The target is a STAS domain-containing protein from Oxalobacteraceae.

Target sequence: MCDTKQGVRLHLTLAQGDLILEGLAELPFKQVFELIGKLHHQAVEADGGQVAFVLSHAQLRLVLAALGELPFNRVQRLLHTLHGQIEAWRKLADAGETSLSEN

Starting minibinder: SREEREILRAMEALLDEYNRRQQEELRRVRRRARERRRRAGPAGAERIRREARARIVKILKALGLEFQREYSVLQRQLEAVRAAQ

Backbone model:
Amino acid sequence: MCDTKQGVRLHLTLAQGDLILEGLAELPFKQVFELIGKLHHQAVEADGGQVAFVLSHAQLRLVLAALGELPFNRVQRLLHTLHGQIEAWRKLADAGETSLSEN
Amino acid sequence: SREEREILRAMEALLDEYNRRQQEELRRVRRRARERRRRAGPAGAERIRREARARIVKILKALGLEFQREYSVLQRQLEAVRAAQ
């Protein structure tokens, strides 16, 4: 069964992925190199113009920090998209674990 | 062990090298973009900014791929040394 603590599942366009990478470029390579590799690797598996990114909570925080390095007007729509998908993911994870008691 | 410490130092040096290369490449792109904007004036400024941002993304992707190939070699060496102990 899928472990909801493994990561947050996001669906973004390649353009949205590139915007995240632009923000990551403003952070030290030592802090972001694993995330850069993950984003690039997962982007290769694009289907229909959308990419499914599976990020840990730490990686998601790093994405948000990266976007904070860019002018707000350039990242505002992506931030709204991320917020909505994170909330939707949490609701699906909660629904899938409604019987997470020991039974 | 001494071998383990040498590999860990090599991994740290590789991260430092790529951090320096990232900064250098970004400085170069931004300097060139600024010079181009001065020459082109306001009419071309936004196009030049967009081109610079696209170039930065390409550089980051390229550095990430190159780094991963080199770093994975060191990771395998470290695993081998630790397994031999």

Every structure and outcome here comes from computed predictions, not from laboratory measurement.

The first trial was Glu12→Asp + Lys61→Met. In the starting binder, which served as the reference, Glu12 on the first helix formed a salt bridge with target Lys30. Lys61 on the second helix paired with target Asp18 and lay against Leu21. The variant was predicted to bind far worse, and the model could not place it reliably. Shortening the acid and removing the positive charge may each have weakened a charge pair.

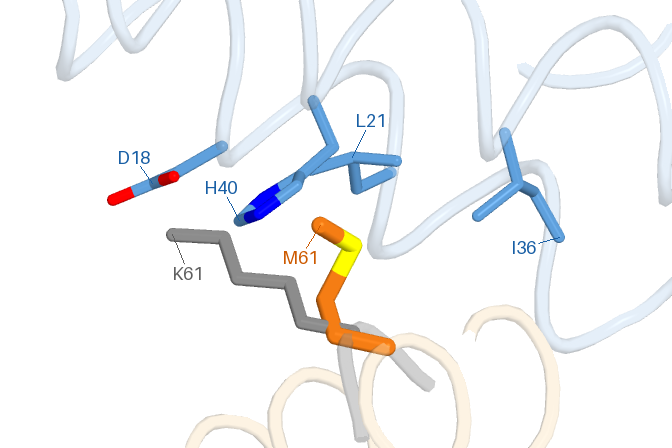
Lys61→Met, with the old side chain in gray, the new one in orange, and target Asp18, Leu21, Ile36 and His40 in blue. Only one of the repeated predictions is pictured each time, with dashes for its possible hydrogen bonds; the discussion ignores those that don't recur across predictions.

Lys61→Leu changed only the lysine beside target Asp18 and Leu21. This was expected to reduce affinity sharply, and no dependable binding mode emerged. Leucine suits a hydrophobic neighbor but cannot pair with an aspartate, which suggested that the lysine's charge or reach mattered.

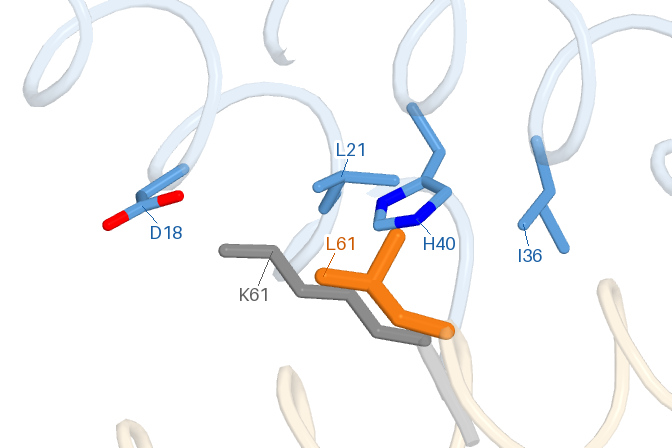
Lys61→Leu beside target Asp18, Leu21, Ile36 and His40.

Glu12→Gln + Asp16→Glu altered acids a helical turn apart, each salt-bridged to target Lys30. The combination was computed to be unfavorable. Neither new residue kept in steady contact with the target. Glutamine lacks the charge, and the longer glutamate may have held its charge in a less useful place.

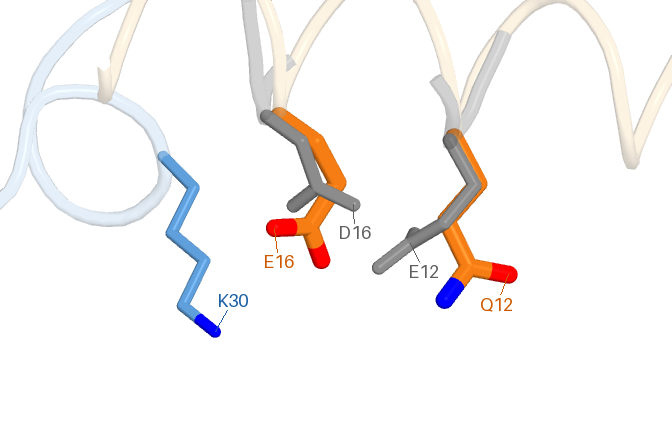
Glu12→Gln + Asp16→Glu with target Lys30.

On the second helix, Arg53→His replaced a residue that rested against target Glu22 and Arg74, close to the latter's positive charge. The variant was less likely to bind, by the model. His53 kept those neighbors and hydrogen-bonded to Arg74, but binder Asn19 lost its bond to the target backbone at Phe29, as did Gln22 at Ala25 and Leu27. Those distant losses may have outweighed any relief of charge repulsion.

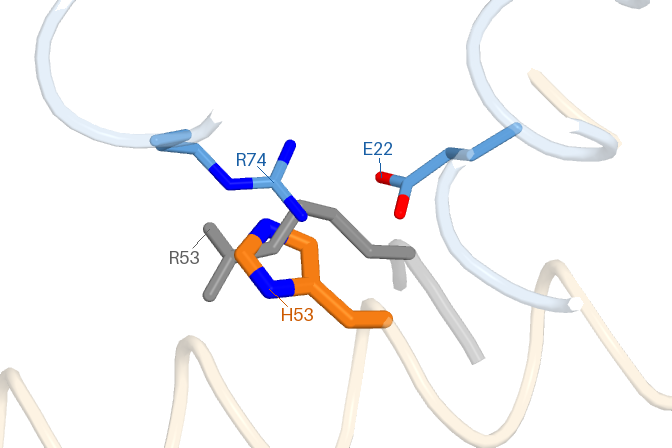
Arg53→His next to target Glu22 and Arg74.

Gly64→Asn added a side chain to the second helix where glycine had only grazed target Phe29 and Ile36. It was predicted to improve binding greatly, and the variant became the reference. Asn64 nestled against Ile36 and hydrogen-bonded to the backbone of target Phe33. Elsewhere, binder Leu15 gained contact with Phe29, while Gln22 gave up its bonds to the target backbone. Asparagine probably filled a vacant space with a group able to bond there.

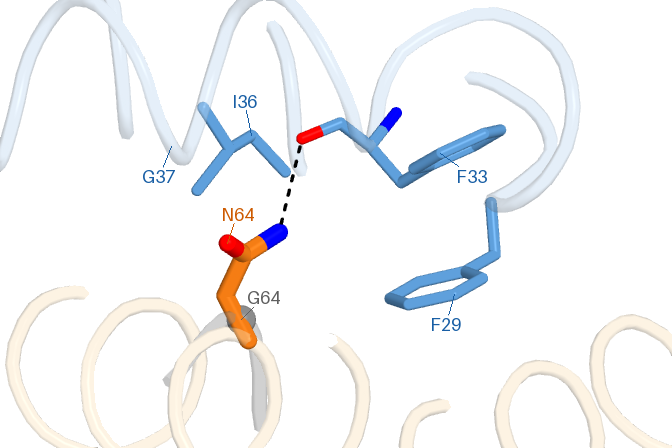
Gly64→Asn among target Phe29, Phe33, Ile36 and Gly37.

A turn away, Leu60→His changed a leucine that sat against target Ala25 and Ile36. The substitution was computed to be strongly unfavorable, leaving no trustworthy model of the complex. A rigid, polar ring was probably a poor match for this hydrophobic patch, since burying its nitrogens without bonding partners is costly.

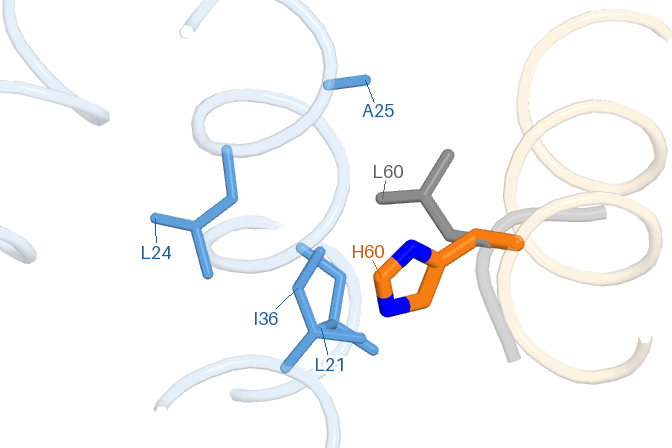
Leu60→His laid onto the reference's pose, with target Leu21, Leu24, Ala25 and Ile36.

Next came Leu15→Phe + Phe67→Leu. Leu15 on the first helix touched target Phe29, Lys30 and Phe33, and Phe67 met the same phenylalanines from the second. The variant was predicted to bind better and took over as the reference. The new residues kept their predecessors' partners, while binder Asn19, Val57 and Leu60 gained contact with target Pro28, Glu22 and Phe29, respectively. Moving the aromatic ring between helices may have seated the binder more snugly, though neither substitution was tested alone.

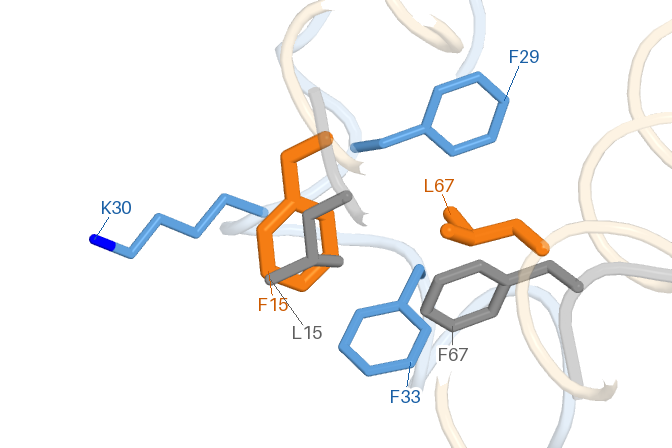
Leu15→Phe + Phe67→Leu around target Phe29, Lys30 and Phe33.

Tyr18→Trp + Ile56→Tyr enlarged a residue on each helix. Tyr18 had leaned on target Phe29, and Ile56 had just brushed target Ala25. Together the substitutions were expected to reduce affinity substantially. Trp18 still met Phe29 and Tyr56 pressed against Ala25, but binder Phe15 and Asn64 lost touch with Phe29, and Asn19 with target Pro28. The added bulk may have disturbed the fit of the surrounding side chains.

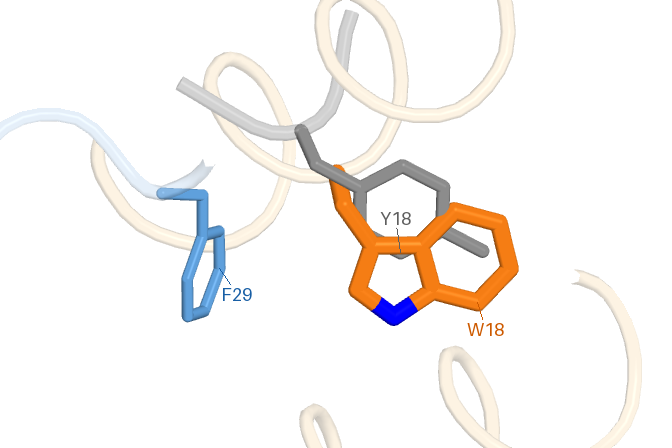
Tyr18→Trp with target Phe29.

Phe15→Tyr put a hydroxyl on the binder ring that lay against target Phe29, Lys30 and Phe33. By the model, this variant was much less likely to bind, and its position on the target was uncertain. Since leucine and phenylalanine had both been accommodated here, the site probably lacked either room or a bonding partner for a polar tip.

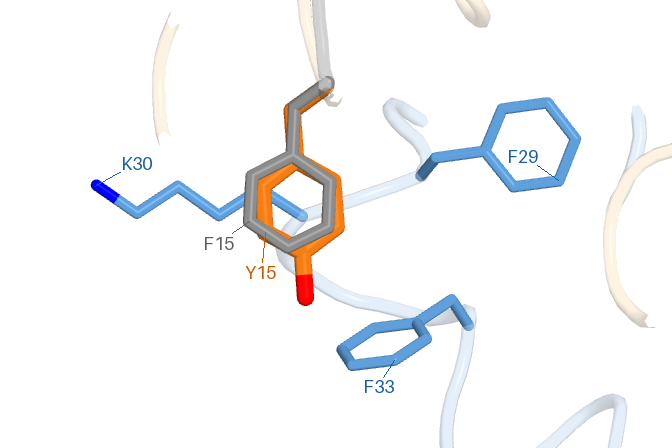
Phe15→Tyr laid onto the reference's pose, with target Phe29, Lys30 and Phe33.

Arg53→Ile + Asn64→Tyr made two changes on the second helix. Arg53 adjoined target Glu22 and Arg74, while Asn64 touched target Phe29, Phe33 and Ile36 and bonded to the Phe33 backbone. The pair was predicted to impair binding severely, and no convincing complex formed. Replacing the compact asparagine with a large ring was a plausible cause, but losing the arginine could also have contributed.

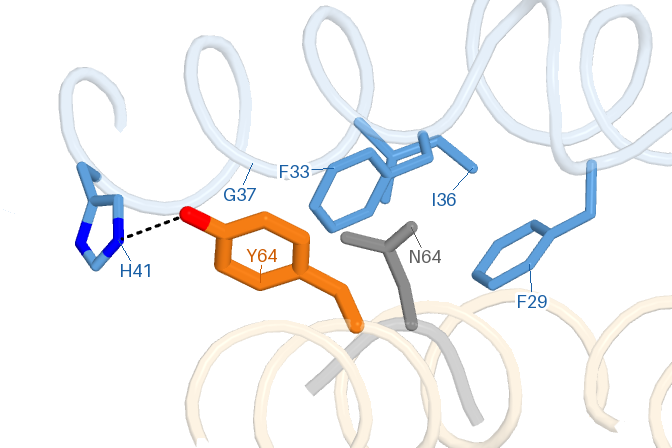
Asn64→Tyr with target Phe29, Phe33, Ile36, Gly37 and His41.

Val57→Phe replaced a small second-helix residue tucked against target Leu21 and Glu22. The result was predicted to bind much worse. Phe57 retained only Leu21, binder Lys61 lost its salt bridge to target Asp18, and binder Arg53 and Asn19 no longer packed against target Arg74 and Phe29, respectively. The ring seemed too large to fit without displacing its neighbors, and contacts gained elsewhere apparently did not compensate.

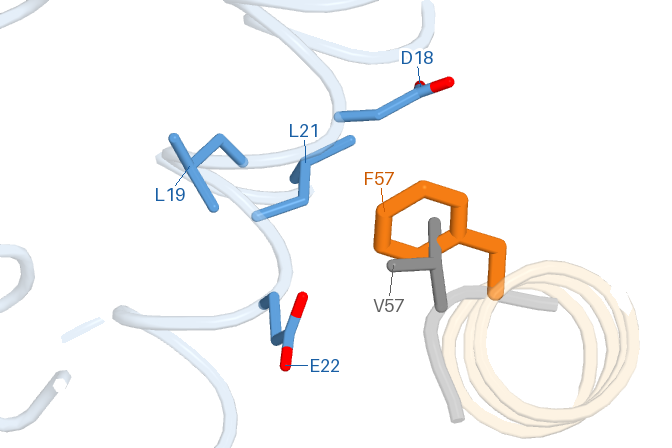
Val57→Phe near target Asp18, Leu19, Leu21 and Glu22.

In Phe15→His + Gln68→Leu, both binder positions bordered target Phe33. Phe15 also touched Phe29 and Lys30, and Gln68, on the second helix, hydrogen-bonded to the Phe33 backbone. This trial was computed to be highly unfavorable and gave no reliable arrangement of the proteins. Histidine brought polarity to a largely hydrophobic site, and leucine's side chain cannot hydrogen-bond, so either could have been responsible.

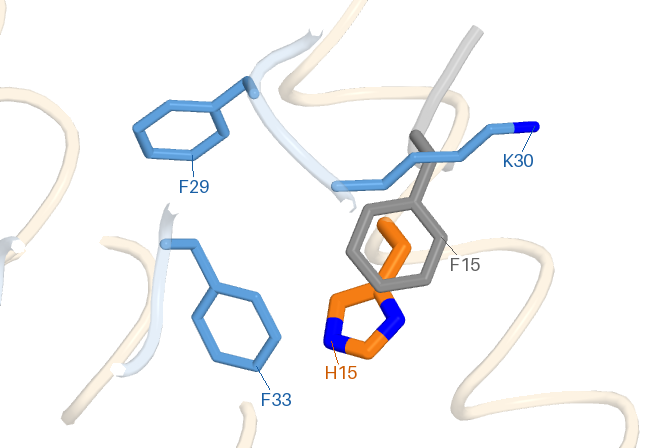
Phe15→His beside target Phe29, Lys30 and Phe33.

Lys61→His + Leu63→Met followed. In the reference, Lys61 paired with target Asp18 and lay along Leu21 and His40, whereas binder Leu63 only skimmed target Phe29. The variant was far less likely to bind, by the model, which could not settle on a placement for it. Histidine is shorter than lysine and mostly uncharged, so a lost salt bridge would fit the earlier results at position 61, although a role for Met63 could not be excluded.

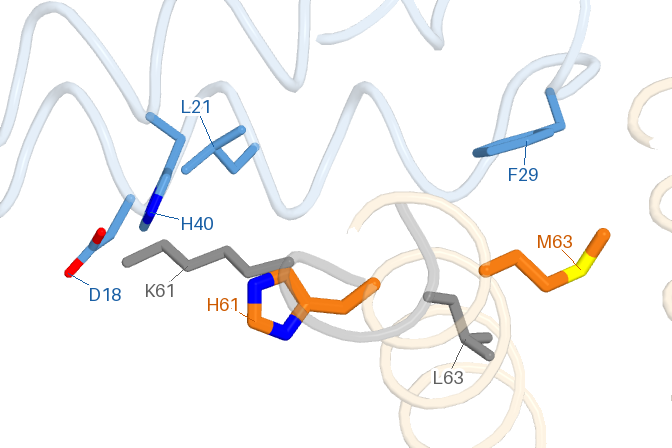
Lys61→His + Leu63→Met with target Asp18, Leu21, Phe29 and His40.

Asn19→Ile + Gln22→Met exchanged first-helix amides for hydrophobic side chains. Both had touched target Phe29, and Asn19 had also bonded to its backbone and contacted Pro28. The substitutions were expected to reduce affinity greatly. The modelled complex was too uncertain to interpret, but isoleucine's inability to make that hydrogen bond offered one explanation.

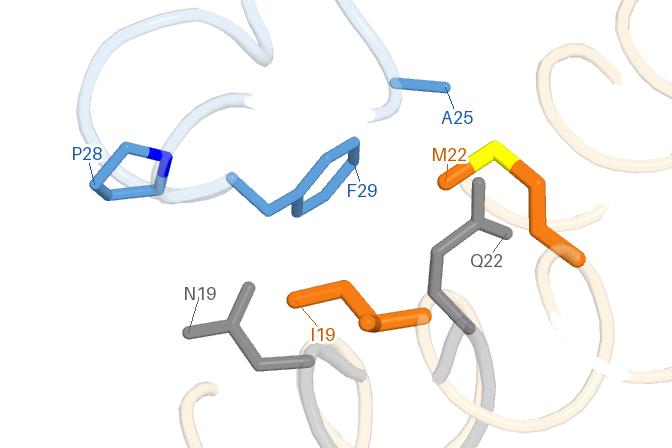
Asn19→Ile + Gln22→Met near target Ala25, Pro28 and Phe29.

Asn19→His + Leu26→Ala changed the same asparagine at target Pro28 and Phe29, along with a first-helix leucine in glancing contact with target Ala25 and Glu26. This was predicted to impair binding. His19 kept only Pro28, and Ala26 made no lasting contact. Binder Asn64 gained a bond to the backbone of target Gly37 but stopped packing against Phe29 and Phe33. A looser hold around Phe29 may have been the cause.

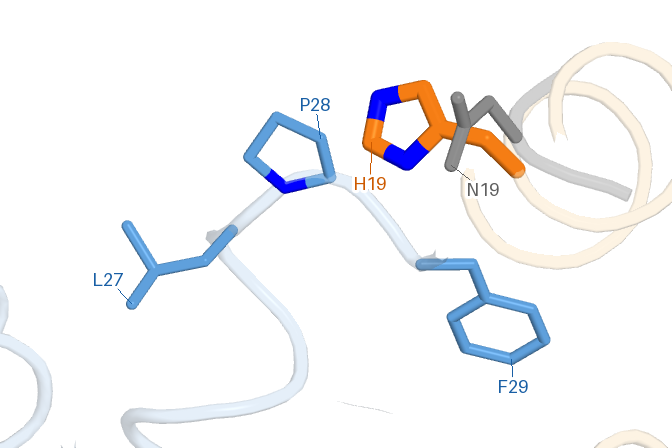
Asn19→His alongside target Leu27, Pro28 and Phe29.

Asn19→Gln + Asn64→Tyr replaced the binder asparagines that bonded to the target backbone at Phe29 and Phe33, respectively. The variant was predicted to bind far worse. Gln19 preserved its hydrogen bond but not the packing against Pro28 and Phe29. Tyr64 spread across target Phe33, Ile36, Gly37 and His40, and neither it nor binder Gln68 bonded to the Phe33 backbone. Broader coverage apparently could not replace the close fit of the short amides, though each substitution's share was unclear.

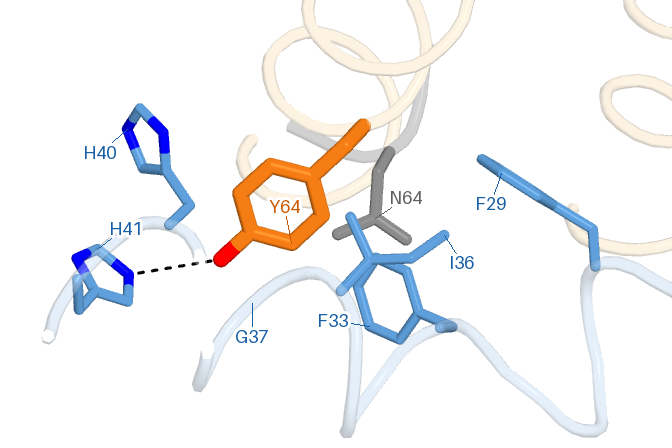
Asn64→Tyr among target Phe29, Phe33, Ile36, Gly37, His40 and His41.

Gln22→Lys + Leu26→Phe altered successive turns of the first helix, where Gln22 rested on target Phe29 and Leu26 scarcely reached target Ala25 and Glu26. The pair was expected to enhance affinity, making this variant the reference. Lys22 stayed against Phe29 and hydrogen-bonded to the target backbone at Ala25 and Leu27, as Gln22 had in the starting design. Phe26 settled onto Ala25, and binder Leu63 closed in on Phe29. Lysine's flexible reach toward backbone carbonyls and the ring's wider surface may both have helped.

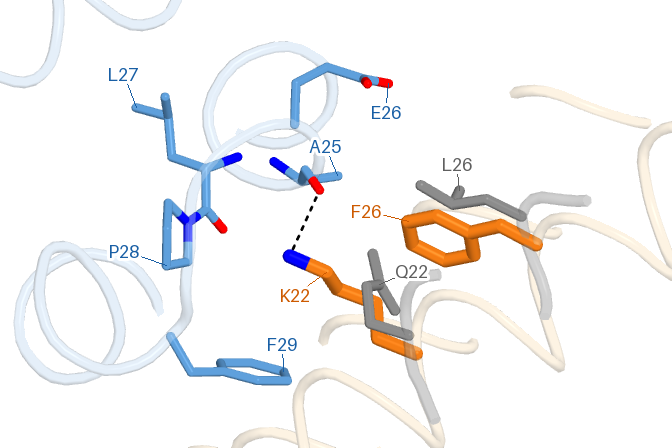
Gln22→Lys + Leu26→Phe with target Ala25, Glu26, Leu27, Pro28 and Phe29.

That variant was the best design overall. It carried Leu15→Phe + Gln22→Lys + Leu26→Phe + Gly64→Asn + Phe67→Leu and was predicted to bind far better than the start, with a confidently modelled interface.

Final sequence: SREEREILRAMEALFDEYNRRKQEEFRRVRRRARERRRRAGPAGAERIRREARARIVKILKALNLELQREYSVLQRQLEAVRAAQ

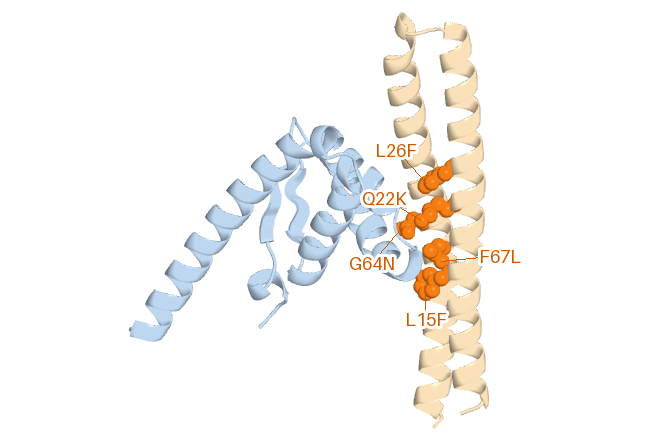
The final complex, with the target in pale blue, the binder in pale orange and the side chains that differ from the start as orange spheres.

For this target, the predictions favored closely fitted hydrophobic side chains around its Phe29 and Phe33. The binder supplied Phe15, Tyr18, Leu60, Leu63, Leu67 and Tyr71 there, with Phe26 on target Ala25 and a small Val57 against target Leu21 and Glu22.

They also favored polar side chains of suitable length to bond with the target backbone. Asparagine at binder position 64 had the clearest support, as the only substitution to improve predicted binding on its own, and Asn19, Lys22 and Gln68 played similar roles. Among the charge pairs, the evidence was strongest for binder Lys61 opposite target Asp18. Binder Glu12 also kept its salt bridge to target Lys30, as did the untested Arg30 to target Glu26.

The predictions argued against polar rings at binder positions 15 and 60, a bulky ring at 57, histidine at 53, and uncharged replacements for Lys61. Larger aromatics at 18, 56 and 64, replacements for Asn19 and changes to the acids at 12 and 16 also looked best avoided, although these were only tried in pairs.